# Designing a minibinder against the AbiEi antitoxin

The target is AbiEi, a transcriptional regulator and the antitoxin of a type IV toxin–antitoxin system.

Target sequence: MQLVTPNSGAHGKGSRSGFYRSAKSGEWERIARGLYFPEGALAADWDQLEASARRPEATICLVSALAYYDLTDVIPDALDVAIPRGTRAPASEGAIRWHRFDAGTFILEREDVVIPGSTQRIGIYTPERTIVDCFRLRADTGYEIPRDALKEWLRRGGKPAKLMKVAQALPRSTKPVRDALEILT

Its site combines hydrophobic helix residues (Trp28, Ile31, Trp46, Leu49, Ala53) with charged ones (Asp47, Glu50, Arg54), alongside loops bearing Leu35, Glu93 and Gln120. The 88-residue binder approaches it mainly through its strands.

Starting binder: MSVTVEYNPKARSADNELLPRFLFRYPDGRLVLISIRGAEITVIAFPSDESPSAREVTYPGDPEAAFAELGISEEELLREMRAALAAR

A model of the two together, with the target as the first chain:
């Protein structure tokens, strides 16, 4: 048996017991229990892999992007992925929450990153676009998540003028971002 | 070079149910993601520099049949699966 080399940057997400099913044969159950899961090895984010395969425009957004940047302590229960409005959200096996963002501003502050432990790529919004989007969509995320993210981003040297420039480029984003900045600065 | 395999027993479906998953890595950089949901096995073969399209197939059945259908030729993958089965 030949397994991945240690310390390729992967981190195991599960120290929890394996899942075993009887719906197929016991062969699959034994496979699931017997496979090596190296401590310290970089595990690819498998929902990111699925999202990228299902949509080339897939872009990590909202709380999931905040978590990527360590701008929140919230652990999202699904991967938040944006796709352009005008396309149908795909079915997915993994826990992917699809968001349909306006096509005209879809690429604003979007970067392309390699999914860890792979050669596959996925989009992600910058911290600035992500914070603005969380304020814009605060009816869904609540105020606390983007407020706390903004506070930490400012502590790290984030520039309010850059954030406002992004907010001004997006609909209905300027006022909530400005109001939050006035409280925190 | 051989196929490597990672197992994530704690992945969750969109409905927050356990979704055991396997990630298989080919020496040439290709990836295969296998997800087990109920009686179904979903196989996603990812693009590589040599094969630019992702492919997905869902099977109620034999993983060896799924690998053959997708052109996952590999005695190495089958060997890893069988070795894991033998280790139980």

All structures and binding outcomes here are computed, not measured.

## Step 1: E6L/A14L

Binder Glu6 rests against target Trp46, and binder Ala14 grazes the target's Glu93–Ala95 stretch. Does E6L/A14L match, exceed or fall short of the starting design's binding?

It is predicted to exceed it, and both substitutions carry forward. In a shifted pose, Leu6 keeps the Trp46 contact while Leu14 makes only light contact. Leucine plausibly suits the aromatic ring better than a carboxylate does, though neither change is tested alone.

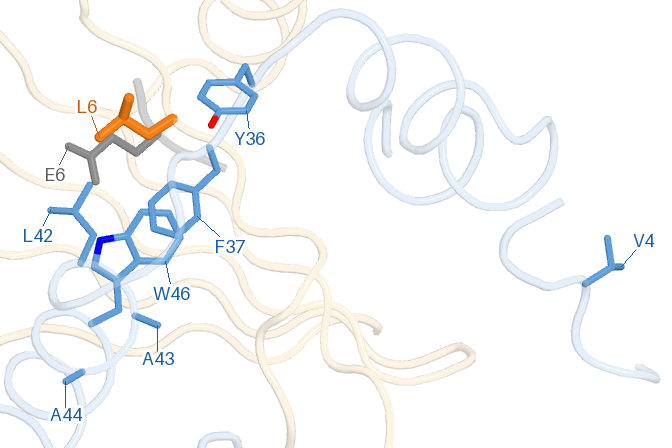
E6L near target Phe37 and Trp46, with the old side chain gray, the new one orange and target residues blue. Dashes in these pictures mark polar contacts in a single prediction; only those that persist from model to model count as bonds in the text.

## Step 2: K10R/L23R/S48K/E64L

Binder Lys10 pairs with target Glu39, and binder Leu23 sits against target Trp46 and Leu49. The binder's Ser48 and Glu64 only skim the target. How would affinity compare after K10R/L23R/S48K/E64L?

Predicted affinity is far lower, and no reliable binding arrangement emerges. Pushing a charged Arg23 into a hydrophobic patch is one likely cause.

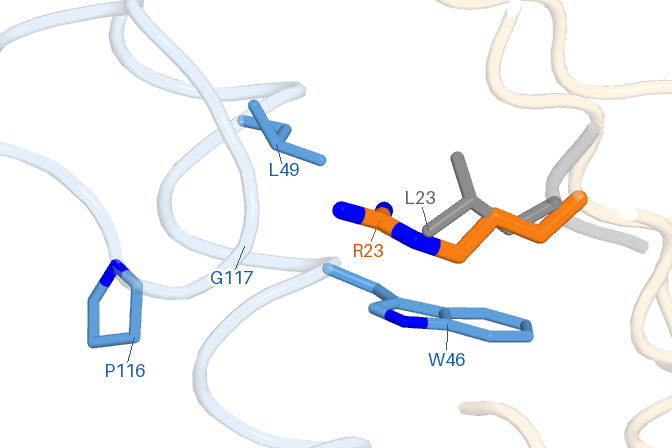
L23R overlaid near target Trp46 and Leu49.

## Step 3: F46S/R82V

Binder Phe46 lies against target Leu49, Ala53 and Gln120; binder Arg82 pairs with target Glu27 and touches Ile31. Which binds more strongly, F46S/R82V or the best design so far?

The best design so far does, by a wide predicted margin. The pose shifts, Ser46 reaches only Ala53, and Val82 has no stable contact. Losing both the ring and the salt bridge probably outweighs the contacts gained elsewhere.

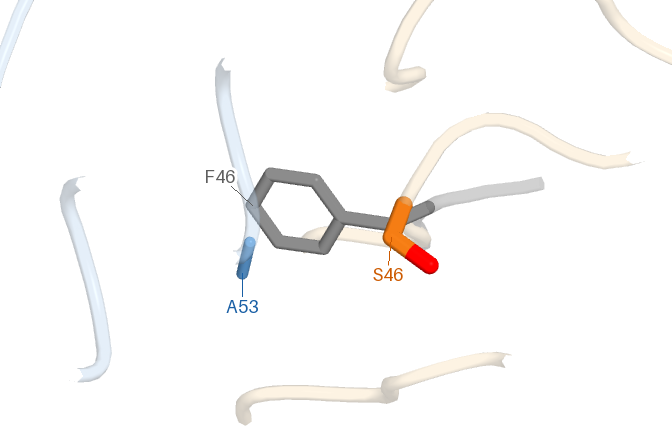
F46S overlaid beside target Ala53.

## Step 4: L6I/L14G

Binder Leu6 leans on target Trp46, while binder Leu14 brushes target Ala78 and Gly94–Arg97. Would L6I/L14G outcompete the best design so far?

No, it is expected to lose heavily, and its placement is uncertain. Isoleucine's branching may fit Trp46 poorly, or glycine may loosen the binder's loop.

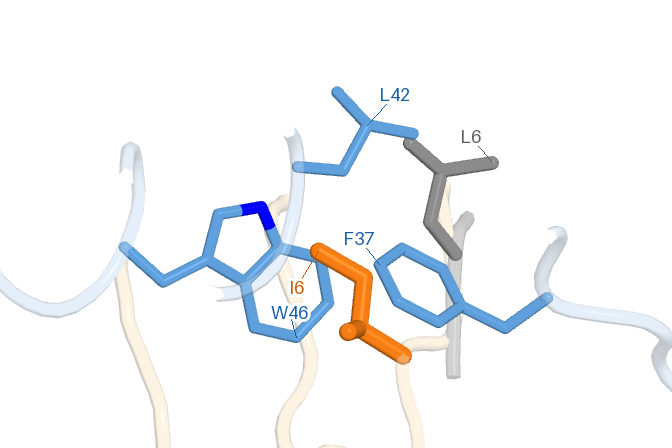
L6I overlaid near target Phe37, Leu42 and Trp46.

## Step 5: R21V/F46R/E64D/M81N

Binder Arg21 lies on target Trp46 and pairs with Asp47 and Glu50. The binder's Phe46 covers target Leu49, its Met81 meets target Trp28 and Ile31, and its Glu64 grazes target Arg16. Does R21V/F46R/E64D/M81N retain, exceed or fall short of current binding?

It falls far short in the prediction, with no dependable pose. Removing Arg21's charge while making hydrophobic contacts polar probably undermines several anchors together.

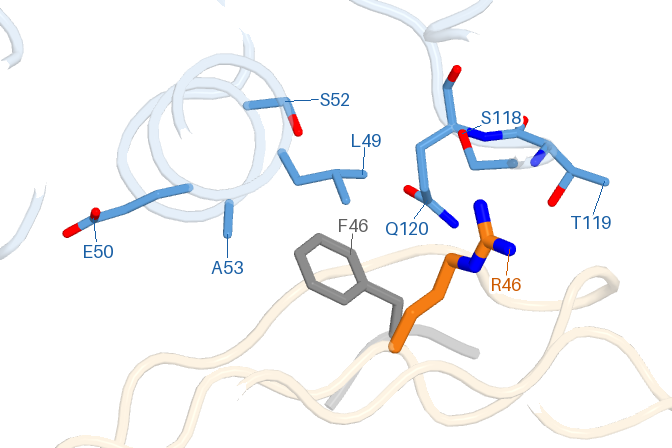
F46R overlaid near target Leu49, Ala53 and Gln120.

## Step 6: V5I/S13E/E74L

Binder Val5 has no stable contact, and binder Ser13 skims target Glu93–Ala95. Binder Glu74 touches target Gly18 and hydrogen-bonds to Phe19's backbone. What would V5I/S13E/E74L do to affinity?

Computed affinity drops sharply, and the binder has no clear placement. Leucine's side chain cannot make that hydrogen bond, and Glu13 may repel target Glu93.

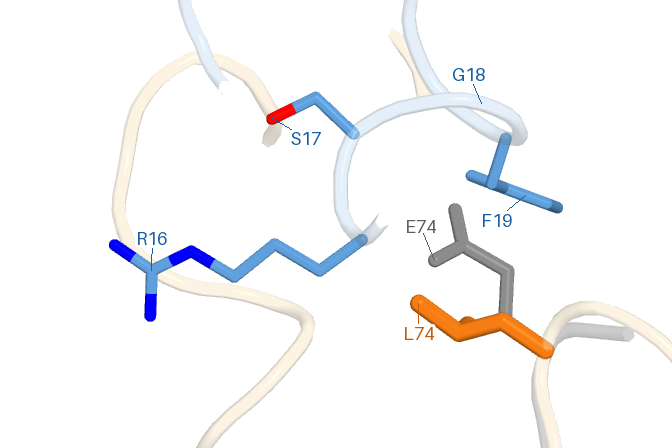
E74L beside target Gly18 and Phe19.

## Step 7: R25N/A39V/E56D

Binder Arg25 hydrogen-bonds to the backbone of target Gly117, binder Glu56 pairs with target Arg54, and binder Ala39 has no regular partner. Which ranks higher, R25N/A39V/E56D or the best design so far?

The best design so far is predicted to bind more strongly. In a different pose, Asp56 keeps the salt bridge, but neither Asn25 nor Val39 engages the target. Asparagine may be too short to reach Gly117.

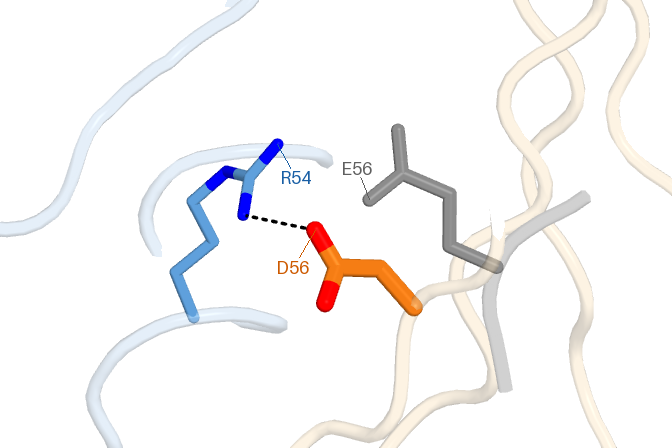
E56D overlaid beside target Arg54.

## Step 8: L14F/E56Q

Binder Leu14 lightly meets target Gly94–Arg97, and binder Glu56 forms a salt bridge with target Arg54. Would L14F/E56Q win a competition with the best design so far?

No, it is modelled as much weaker and lacks a trustworthy pose. Neutral glutamine cannot keep the ion pair, a plausible cause, though the bulkier Phe14 may contribute.

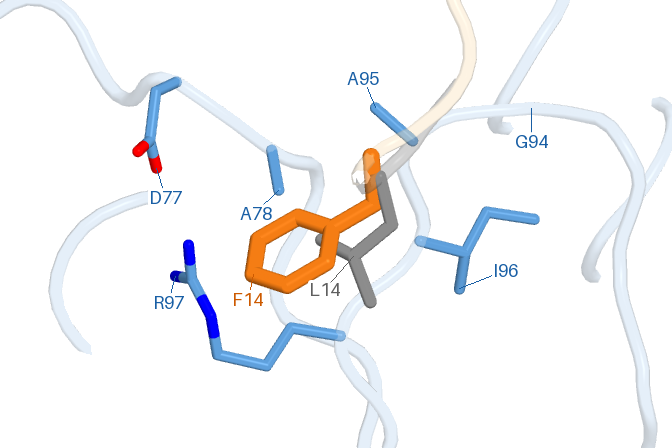
L14F overlaid near target Ala78 and Gly94–Arg97.

## Step 9: L33S/I41F/F46S/P47S

The binder's Leu33 contacts target Trp46 and Glu50, its Ile41 target Phe19, and its Phe46 target Leu49, Ala53 and Gln120. Binder Pro47 grazes that same Gln120. Does L33S/I41F/F46S/P47S keep, surpass or fall below current binding?

It is predicted to fall below it. The binder sits differently, with Phe41 against target Ser25 and Trp28 and none of the new serines in stable contact. The added ring apparently cannot replace the lost hydrophobic surface.

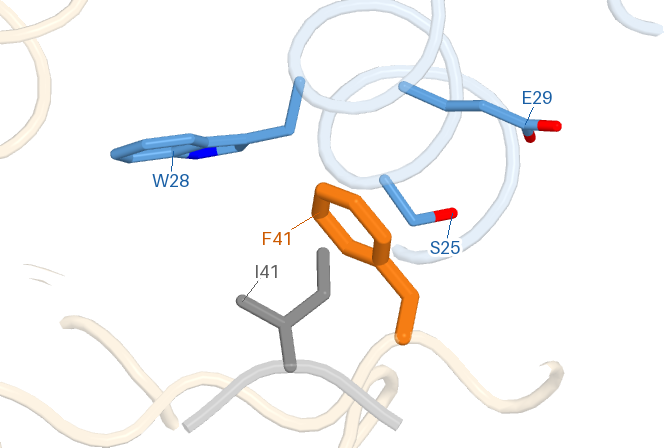
I41F overlaid near target Ser25, Trp28 and Glu29.

## Step 10: K10S/L33A

Binder Lys10 pairs with target Glu39, and binder Leu33 rests on target Trp46 and Glu50. Imagine changing only these, through K10S/L33A: how would affinity compare?

It is expected to be far lower, with no convincing arrangement of the complex. Alanine probably leaves a gap beside Trp46, while serine gives up the ion pair.

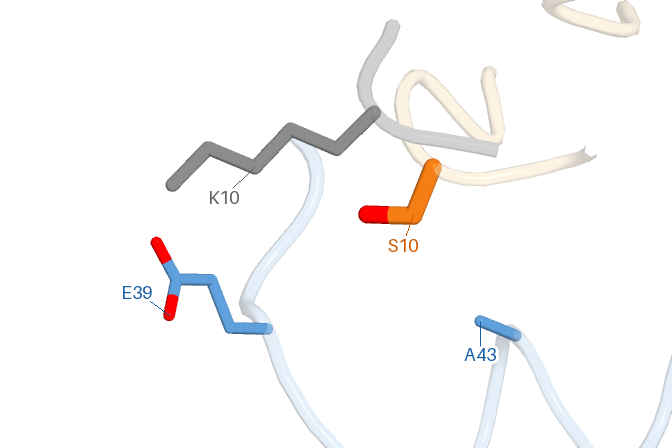
K10S overlaid near target Glu39 and Ala43.

## Step 11: E40R

Binder Glu40 makes no lasting contact with the target. Which binds more strongly, E40R or the best design so far?

The variant appears stronger in the prediction, and Arg40 carries forward. It forms a salt bridge with target Glu93, and as the pose shifts, binder Arg88 hydrogen-bonds to the backbone of target Leu35. This lone substitution earns the credit, probably by putting a positive charge near an acidic loop.

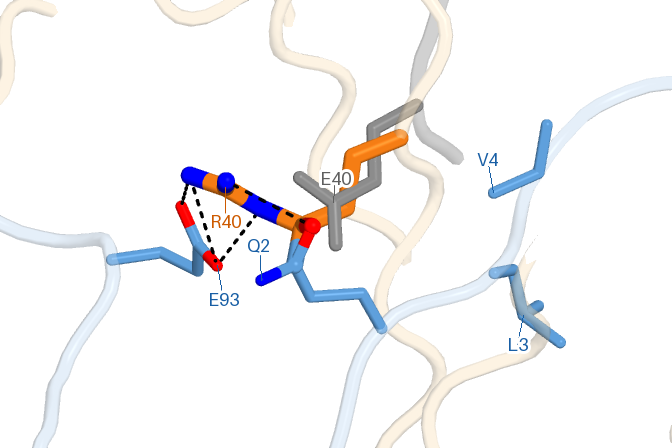
E40R near target Gln2, Leu3, Val4 and Glu93.

## Step 12: L23M

Binder Leu23 nestles against target Trp46 and Leu49. Would L23M outcompete the best design so far?

No, it is predicted to lose. Met23 touches the same residues, but the pose shifts and contacts with target Trp28, Ile31 and Ala32 drop away as others form. Leucine's compact, branched shape may seat the binder better than flexible methionine.

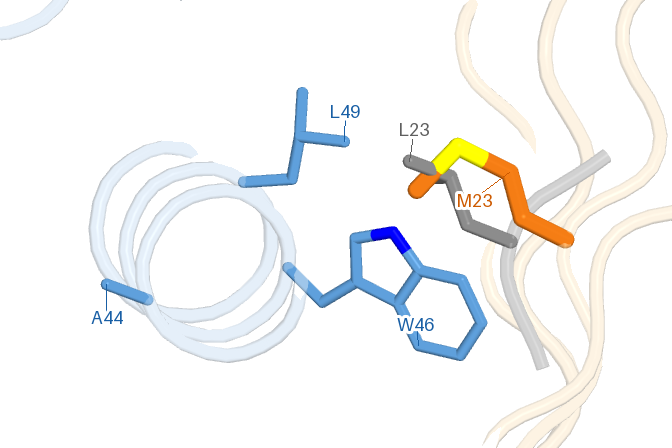
L23M beside target Ala44, Trp46 and Leu49.

## Step 13: L14F/R40I/E75D/L78F

Binder Arg40 pairs with target Glu93, which binder Leu14 skims. Binder Leu78 touches target Trp28, while binder Glu75 has no stable partner. Does L14F/R40I/E75D/L78F retain, exceed or fall short of current binding?

Modelled binding falls short. Phe14 meets Glu93, with a backbone hydrogen bond, Asp75 grazes target Ser15, and Phe78 spreads across target Phe19, Trp28 and Ile31. Ile40 loses the salt bridge, however, which the extra packing may not offset.

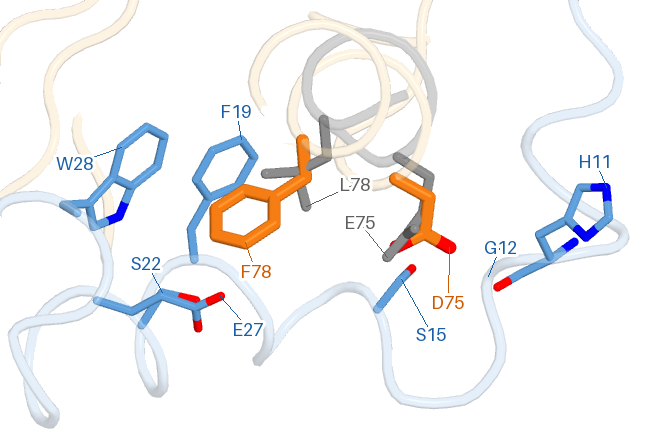
L78F and E75D overlaid near target Ser15, Phe19 and Trp28.

## Step 14: K10N/T42S/S48V/L77A

Binder Thr42 hydrogen-bonds to target Glu93, and binder Leu77 brushes target Trp28. In the current pose, the binder's Lys10 and Ser48 have no stable contacts. How would affinity change with K10N/T42S/S48V/L77A?

Predicted affinity is higher, and all four substitutions carry forward. Ser42 still touches Glu93 without the hydrogen bond, the others make no lasting contact, and the shifted pose sheds some packing on target Trp28 and Ala32. These contacts do not explain the gain.

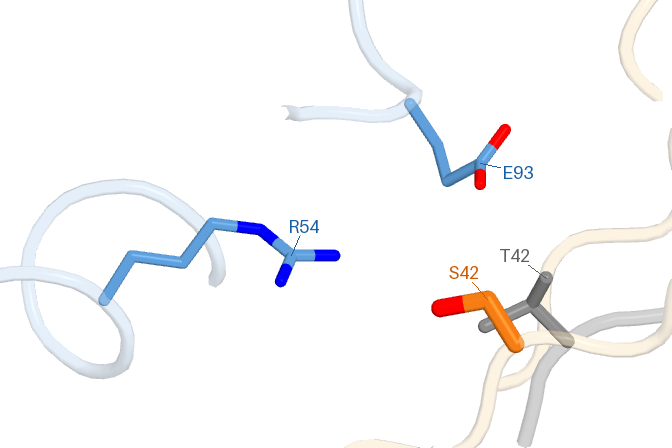
T42S overlaid near target Arg54 and Glu93.

## Step 15: L6M/R37V/F46R/A54E

The binder's Leu6 contacts target Pro38 and Trp46, its Arg37 pairs with target Glu93, its Phe46 covers target Leu49 and Ala53, and its Ala54 grazes target Arg54. Which ranks higher, L6M/R37V/F46R/A54E or the best design so far?

The best design so far is predicted to bind far more strongly, and the variant cannot be placed reliably. Losing the ion pair and putting a charge on hydrophobic surface are both plausible causes.

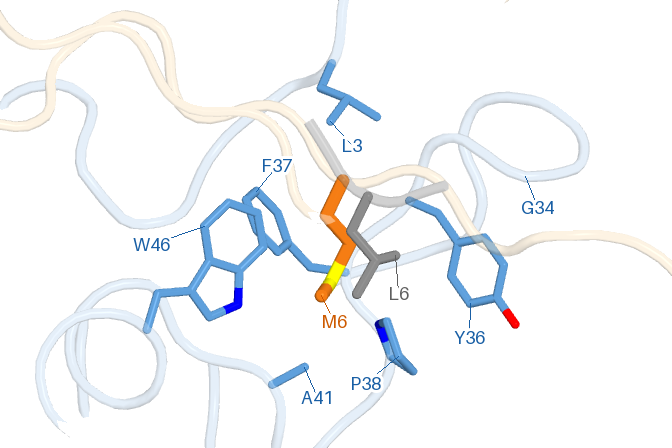
L6M overlaid near target Phe37, Pro38 and Trp46.

## Step 16: R21N/R37N

Binder Arg21 lies on target Trp46 and pairs with Asp47 and Glu50, while binder Arg37 pairs with target Glu93. Would R21N/R37N outcompete the best design so far?

No, it is expected to lose by a large margin, with no credible pose. Short, neutral asparagines probably cannot serve these acidic residues.

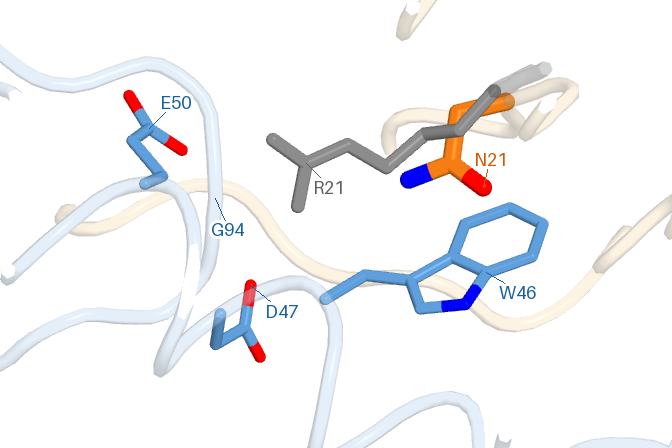
R21N overlaid near target Trp46, Asp47 and Glu50.

## Step 17: V57A

Binder Val57, on a strand, has no regular target contact. Does V57A retain, exceed or fall short of current binding?

It is predicted to retain it, and Val57 stays. The pose shifts, but Ala57 also stays clear of the target, which probably explains the tolerance.

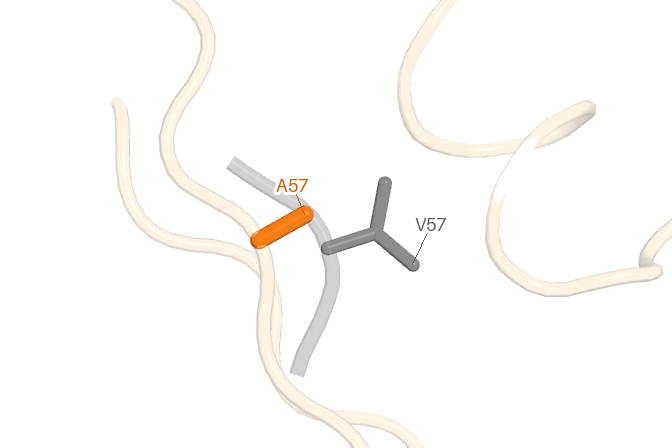
V57A, with no target residue close enough to draw.

## Step 18: N16G/E50G/P63F

The binder's Asn16 and Glu50 lie in loops and its Pro63 in a helix, none in stable contact with the target. How would affinity compare after N16G/E50G/P63F?

Computed affinity is higher, and all three substitutions are kept. None of the new residues engages the target, but the pose shifts and binder Ser42 gains a hydrogen bond to target Arg54. Any benefit is probably indirect, through the binder's shape or seating.

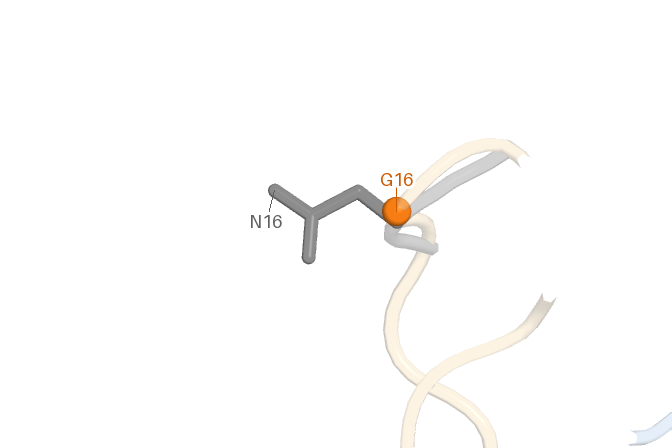
N16G in an overlay, with no target residue close enough to draw.

## The resulting design

The overall best combines the substitutions from steps 1, 11, 14 and 18. It is predicted to bind far better than the start, with a confidently modelled interface.

Final binder: MSVTVLYNPNARSLDGELLPRFLFRYPDGRLVLISIRGARISVIAFPVDGSPSAREVTYPGDFEAAFAELGISEEEALREMRAALAAR

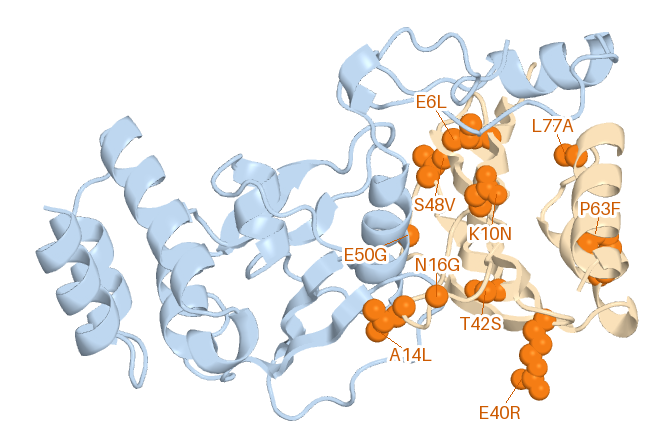
The final complex, with the target pale blue, the binder pale orange and side chains that differ from the start as orange spheres.

## What this target wants

The predictions favor hydrophobic cover for the target's Trp46, Leu49 and Ala53, supplied by leucines at binder positions 6, 23 and 33 and phenylalanine at 46. Position 23 seems sensitive to shape, since even methionine does worse.

Around that patch, they favor long, positive side chains: binder Arg21 for target Asp47 and Glu50, binder Arg37 for target Glu93, and binder Arg25 for the backbone of target Gly117. Binder Arg40 helps when introduced, although its salt bridge is not among the final contacts. Binder Ser42 offers a hydroxyl to target Arg54. Binder Glu56 pairs with that arginine earlier but ends near the like-charged target Glu93, so its role is less certain.

The predictions argue against small or charged replacements in the hydrophobic patch, against removing the arginines that face acidic residues, and against assuming that more packing means tighter binding. Most of this evidence comes from grouped substitutions, so it supports the overall pattern more firmly than any single position.